The target is a MarR-family DNA-binding transcriptional regulator from Propionispira, or possibly one domain of it. The site has two parts: a stretch of the C-terminal helix with the tail that follows it, and a patch formed by residues earlier in the chain. The binder is a nanobody, numbered sequentially rather than by an antibody scheme. All structures and effects on binding described here come from computation, not experiment.

Target sequence: MHQLYQTTRAISKNLNYLLGEYGIFSSEWTILKMIKEKGNMSQVALSSYLNIEPAAISKSLVKLEKKGFIERKVGTDKREKNIYLTAIALEQYPDLIQIVAKHREQTLAALSQSQQQELIALLKTMYANTLAK

Starting nanobody: QVQLQESGGGLVQPGGSLRLSCAASGRTSNIAAMSWFRQAPGKEREFVATALTSSSSTFYADSVQGRFTVSRDNAKNTVYLQMNSLKPEDTAVYYCAILIELNPYNLELYWGQGTQVTVSS

At the outset, the binder's CDR2 lies against target A121, L122 and T125, and its framework covers A132. CDR3 spans both parts of the site, with E101 forming a salt bridge to target K124 and residues 103 to 106 reaching the patch around target Y49. Each design adds mutations to the reference, the best binder so far, which is initially this nanobody.

## Design 1: P104→G and L107→F

After P104→G and L107→F, the binder is predicted to hold the target far more loosely than the reference does. In the reference, CDR3's P104 only grazes target Y49, while L107 rests against target K124 and Y127. The variant has no reliable modelled pose, so its contacts are unknown. Glycine may loosen a loop that proline stiffens, or phenylalanine may be too bulky.

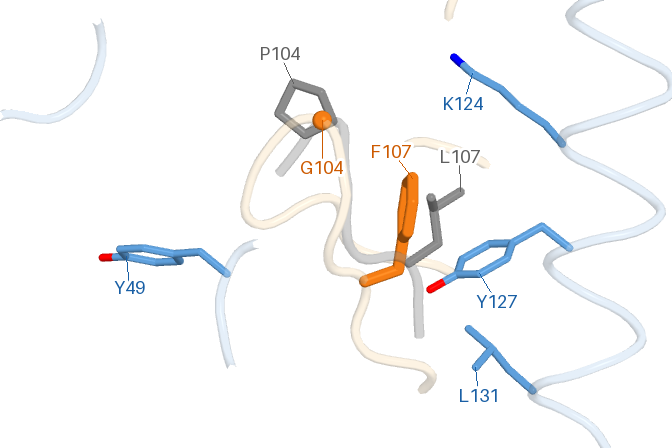
P104→G and L107→F near target Y49, K124, Y127 and L131, with old side chains gray, new ones orange and target residues blue. In every panel, a dashed line is a polar contact in that particular model; some don't hold up in repeat predictions, and the text doesn't count them.

## Design 2: N103→Y and E108→W

As a result of N103→Y and E108→W, much predicted affinity is lost. In CDR3, N103 lies against target Y49 and hydrogen-bonds to its backbone, whereas E108 hardly reaches target L131. The variant cannot be placed with confidence. Tyrosine is unlikely to reproduce the short amide's bond, though either large ring could be responsible.

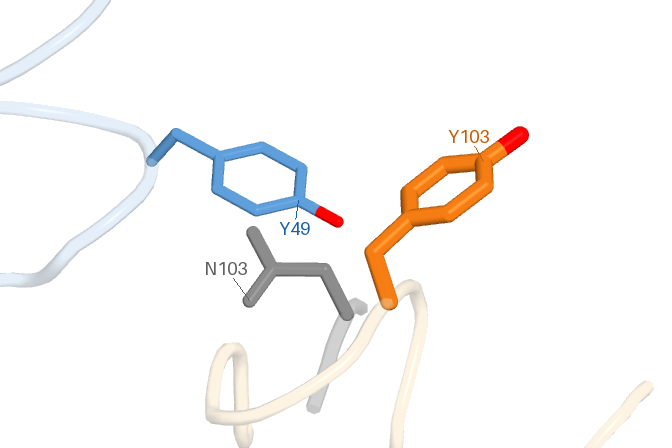
N103→Y beside target Y49, with the variant laid onto the reference's pose.

## Design 3: P104→K and Y105→N

Following P104→K and Y105→N, the binder is expected to bind far less tightly. The reference's Y105 nestles among target T30, M34, Y49 and L50, a largely nonpolar surface suited to an aromatic ring. No dependable pose emerges for the variant. A small, polar asparagine would probably cover that surface poorly, and the proline is gone too.

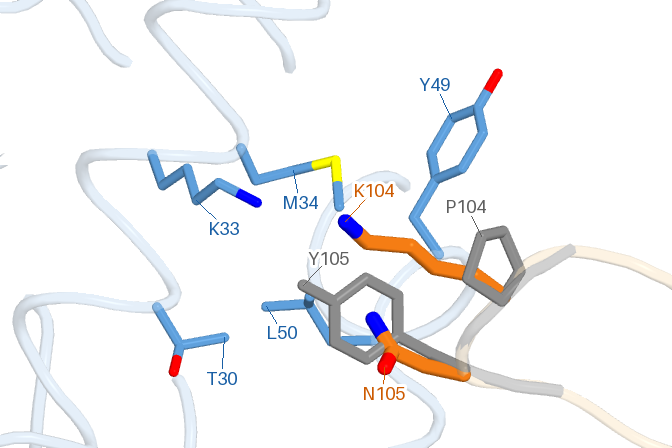
P104→K and Y105→N near target T30, M34, Y49 and L50.

## Design 4: P104→R and Y105→W

With P104→R and Y105→W, the modelled binder grips the target worse. Tryptophan keeps an aromatic ring for the patch around target M34 and Y49, yet the pose is again uncertain. Every design that replaces P104 falls behind, suggesting that it shapes the loop, although it is never changed alone.

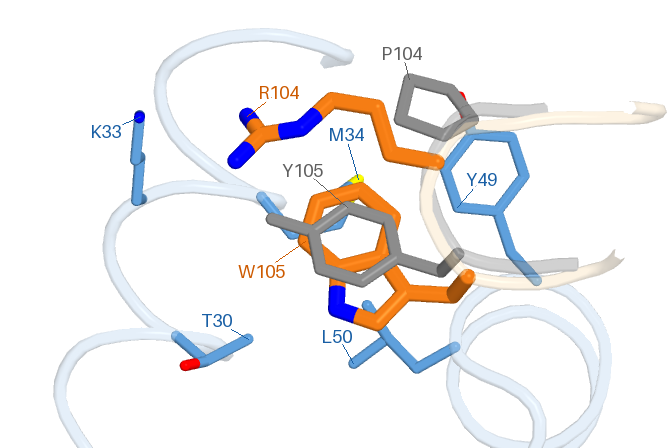
P104→R and Y105→W near target T30, M34, Y49 and L50.

## Design 5: A32→S and S57→H

Once A32→S and S57→H are introduced, the nanobody becomes a tighter binder in the prediction. In CDR1, A32 merely brushes target K124, but serine adds a hydroxyl that hydrogen-bonds to it. In CDR2, S57 scarcely meets target A121, whereas histidine's ring lies across Q117, E118 and A121. Either new interaction could supply the gain, and both mutations enter the reference.

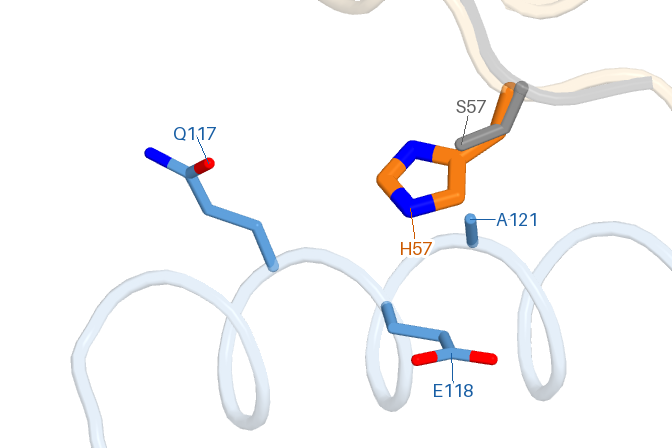
S57→H beside target Q117, E118 and A121.

## Design 6: N106→H and L109→P

Against the target, the variant with N106→H and L109→P is predicted to perform worse than the reference. Histidine at CDR3 position 106 still touches target N51 but lacks asparagine's hydrogen bond to the S48 backbone. Proline at 109 keeps target L131 and gives up A132. Elsewhere, the binder's H57 leaves target Q117 and E118. New contacts with target Y127 and L131 apparently fail to compensate.

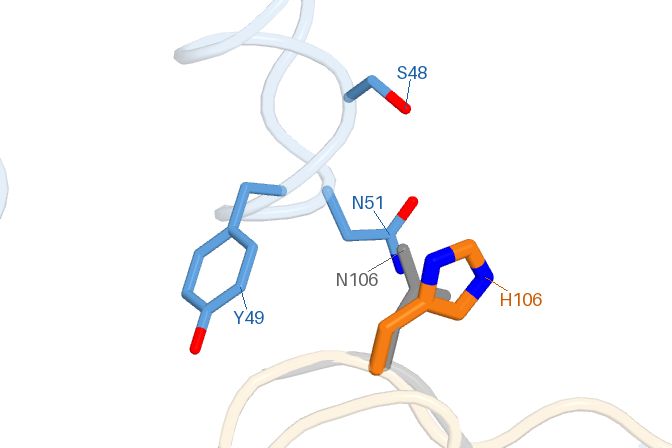
N106→H beside target S48, Y49 and N51.

## Design 7: E108→I and L109→V

After E108→I and L109→V, the binder's predicted hold is far looser than the reference's. E108 has little contact to lose, but L109 covers target L131 and A132. With no trustworthy pose, the cause is open. Valine may be too short, or adjacent β-branched residues may strain CDR3.

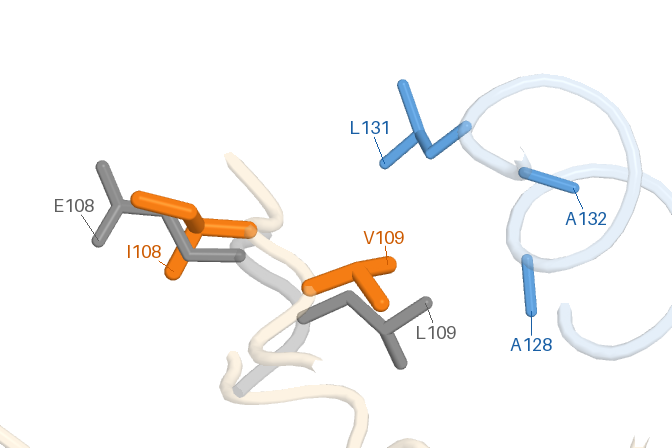
E108→I and L109→V near target A128, L131 and A132.

## Design 8: L52→A and H57→F

As a result of L52→A and H57→F, predicted affinity is gained. Shortening CDR2's L52 removes its contact with target K124 and nearly all contact with A121. Phenylalanine covers target Q117, E118 and A121 as histidine does, but with a more hydrophobic ring. Meanwhile, the binder's L99 and L107 settle against K124, so the smaller residue at 52 may let the surfaces fit more closely. Both mutations are carried forward.

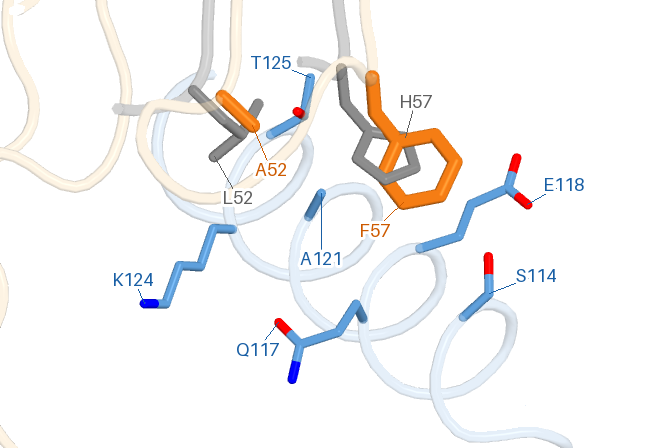
L52→A and H57→F near target Q117, E118, A121 and K124.

## Design 9: F59→L and Y105→L

Following F59→L and Y105→L, the binder is expected to bind far less tightly. In CDR2, leucine at 59 keeps target L122 and trades A121 for T125. Leucine at 105 only skims T30, L50 and N51, leaving the target patch that tyrosine fills largely uncovered, and the binder's N106 loses a hydrogen bond to the Y49 backbone. These losses plausibly outweigh a new salt bridge between framework E44 and target K133.

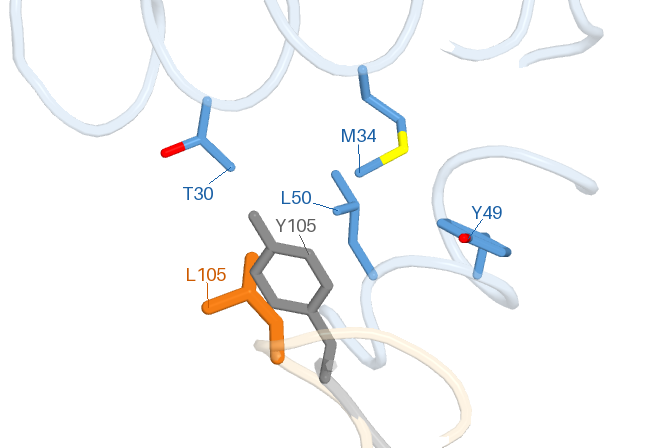
Y105→L beside target T30, M34, Y49 and L50.

## Design 10: A52→L and F57→R

With A52→L and F57→R, the modelled binder grips the target much worse. Leucine regains target A121, and arginine forms a salt bridge with E118 but abandons the ring's contacts with Q117 and A121. The binder's F47 and T50 also part from target T125, and N106 loses its bond to the Y49 backbone. An exposed charge pair probably cannot repay so much lost contact.

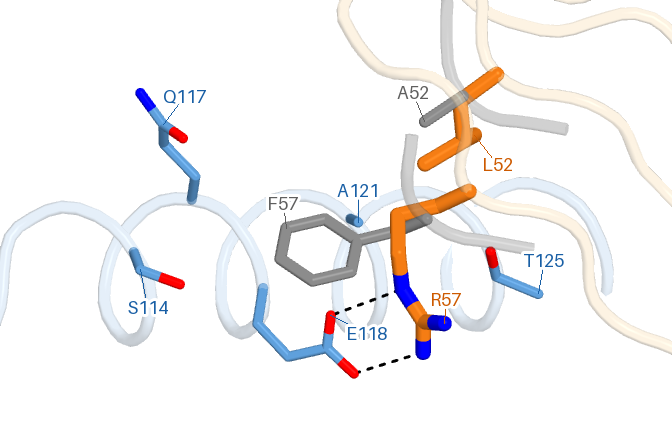
A52→L and F57→R near target Q117, E118, A121 and T125.

## Design 11: N30→G and A33→L

Once N30→G and A33→L are introduced, the nanobody becomes a tighter binder by prediction. CDR1 position 30 makes no lasting target contact as either residue. A33 makes none either, but leucine reaches target K124 and T125, offering nonpolar surface to the lysine's hydrocarbon stem and the threonine's methyl group. That is the likelier source of the gain, though glycine could alter the loop's shape. Both mutations join the reference.

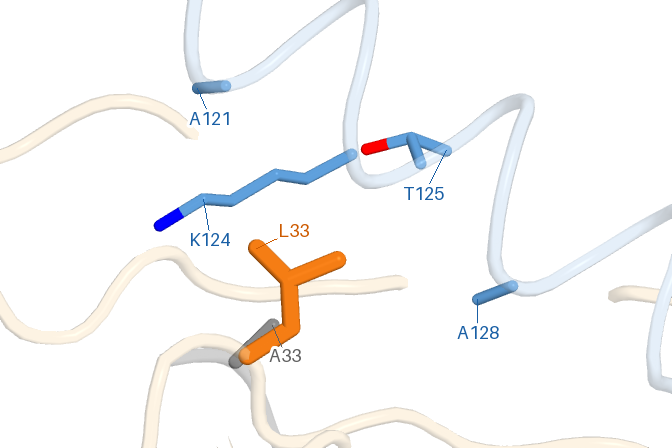
A33→L beside target A121, K124, T125 and A128.

## Design 12: L33→Y and L99→I

Against the target, the variant with L33→Y and L99→I performs far worse in the prediction. Both leucines lean on target K124 in the reference, L33 from CDR1 and L99 from CDR3. The variant's placement is unresolved, but a larger ring or a shifted branch point could disturb this close fit.

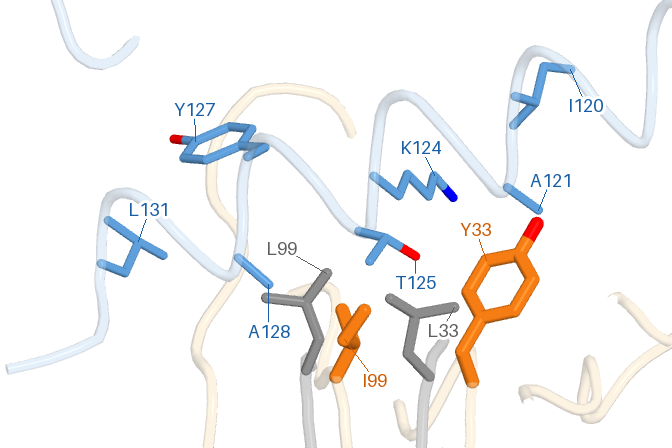
L33→Y and L99→I near target K124, T125, Y127 and A128.

## Design 13: Y105→F and L107→E

After Y105→F and L107→E, the binder is predicted to hold on more loosely than the reference. Phenylalanine keeps tyrosine's contacts with target T30, M34, Y49 and L50. Glutamate still meets target Y127 and forms a salt bridge with K124, but the binder's S32 loses its hydrogen bond to that lysine. The added charge may be competing for an already partnered residue, although the missing tyrosine hydroxyl could also matter.

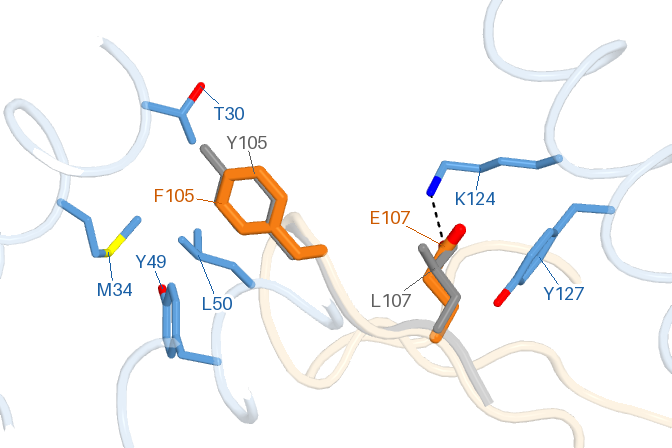
Y105→F and L107→E near target M34, Y49, K124 and Y127.

## Design 14: F57→S and L109→M

As a result of F57→S and L109→M, predicted affinity is neither gained nor lost. Serine exchanges the ring's contacts with target Q117 and E118 for a hydrogen bond to E118. Methionine retains target A128 and L131 but not A132, and the binder's L107 slips off K124. Both mutations may be tolerated, or their effects may cancel. The reference stays unchanged.

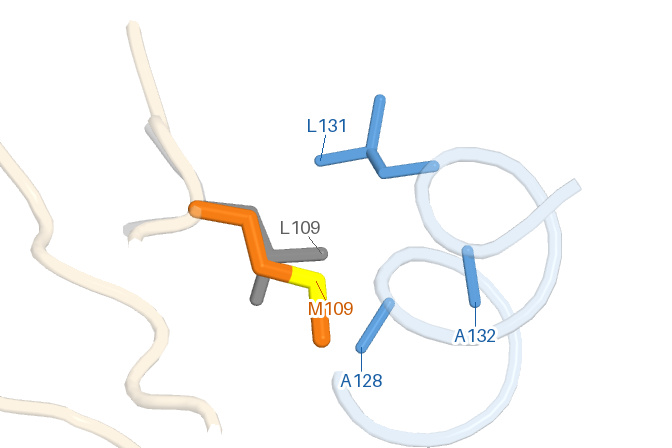
L109→M beside target A128, L131 and A132.

## Design 15: A52→L and F57→R

Following A52→L and F57→R, now in a reference that carries G30 and L33, the binder is expected to bind less tightly. Leucine again meets target A121, and arginine pairs with E118 while losing Q117. The binder's L33 and F47 leave target T125 and L99 leaves K124, although F59 picks up T125 and L99 picks up Y127. As in design 10, these mutations seem to shift the binder along the helix.

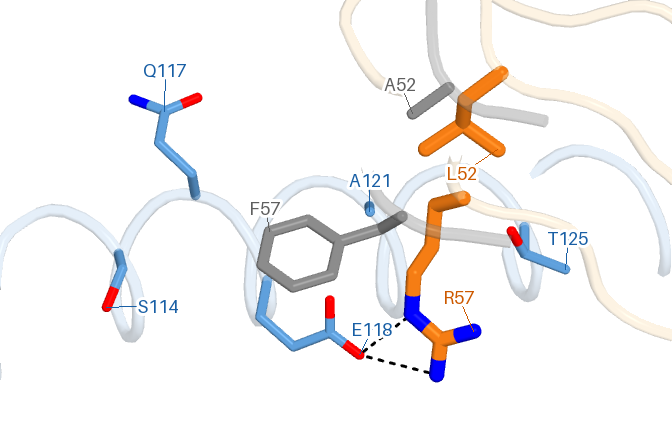
A52→L and F57→R near target S114, Q117, E118, A121 and T125.

## Design 16: S32→R and F57→S

With S32→R and F57→S, the modelled binder grips the target far worse, and no convincing pose is found. The mutations remove S32's hydrogen bond to target K124 and F57's cover of Q117 and E118. Since serine at 57 appears in design 14 without a net loss, suspicion falls on arginine, which would bring bulk and positive charge close to the lysine.

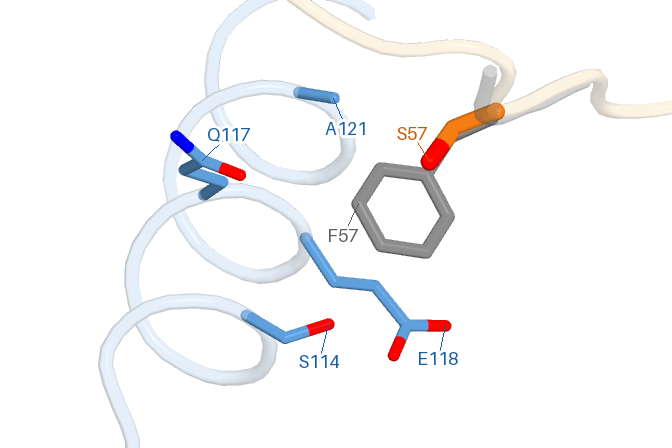
F57→S near target Q117, E118 and A121, with the variant laid onto the reference's pose.

## Design 17: N103→S and N106→R

Once N103→S and N106→R are introduced, the nanobody becomes a weaker binder in the prediction. Serine stays against target Y49 but no longer bonds to its backbone. Arginine only brushes target S48, giving up N106's hydrogen bonds to the S48 and Y49 backbone and its contact with N51. Asparagine's length and amide group appear well matched to this stretch of backbone.

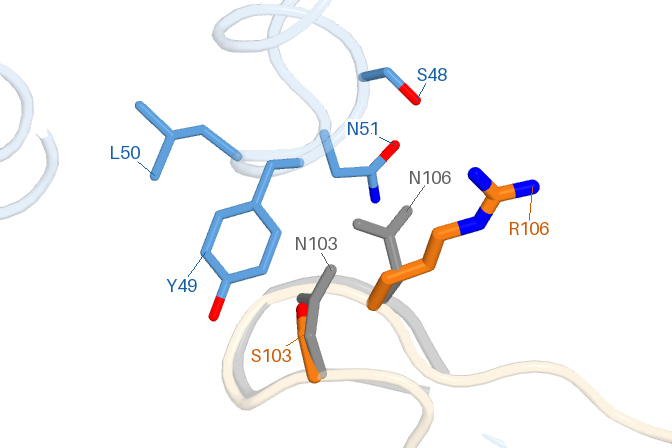
N103→S and N106→R near target S48, Y49, L50 and N51.

## What the target wants

The best binder overall is design 11, which carries N30→G, A32→S, A33→L, L52→A and S57→F relative to the start. It is predicted to bind far more tightly than the starting nanobody, and its modelled interface is moderately confident.

Final nanobody: QVQLQESGGGLVQPGGSLRLSCAASGRTSGISLMSWFRQAPGKEREFVATAATSSSFTFYADSVQGRFTVSRDNAKNTVYLQMNSLKPEDTAVYYCAILIELNPYNLELYWGQGTQVTVSS

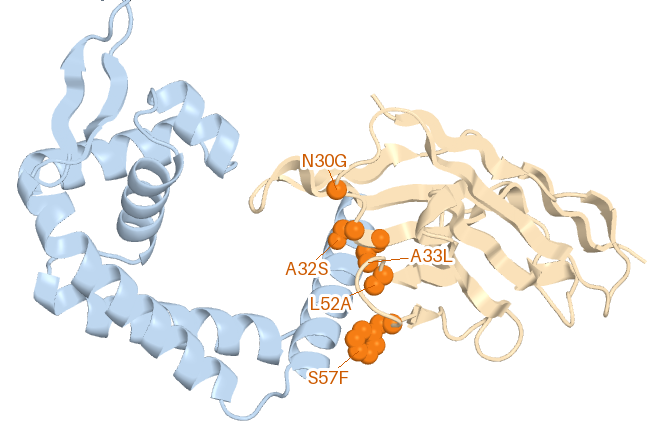
The final complex, with the target pale blue, the binder pale orange and side chains that differ from the start as orange spheres.

On the C-terminal helix, the predictions favor surrounding target K124 with complementary binder residues: a small hydrogen-bonding serine at 32, the glutamate at 101, and leucines at 33, 99 and 107. Nonpolar cover continues along the helix, with F47 and T50 at target T125, F59 at A121 and L122, and L109, F37 and W111 toward A132. In CDR2, they favor a small residue at 52 together with phenylalanine at 57, though serine at 57 keeps pace when paired with methionine at 109.

At the other patch, the predictions favor the original CDR3: tyrosine at 105 against target T30, M34, Y49 and L50, proline at 104, and asparagines at 103 and 106 bonding to the target backbone.

They disfavor remodelling that loop, crowding target K124 with large or additional charged side chains, and giving up close packing for a new salt bridge. Because every design changes two residues at once, these preferences are firmer for the pairs than for any single position.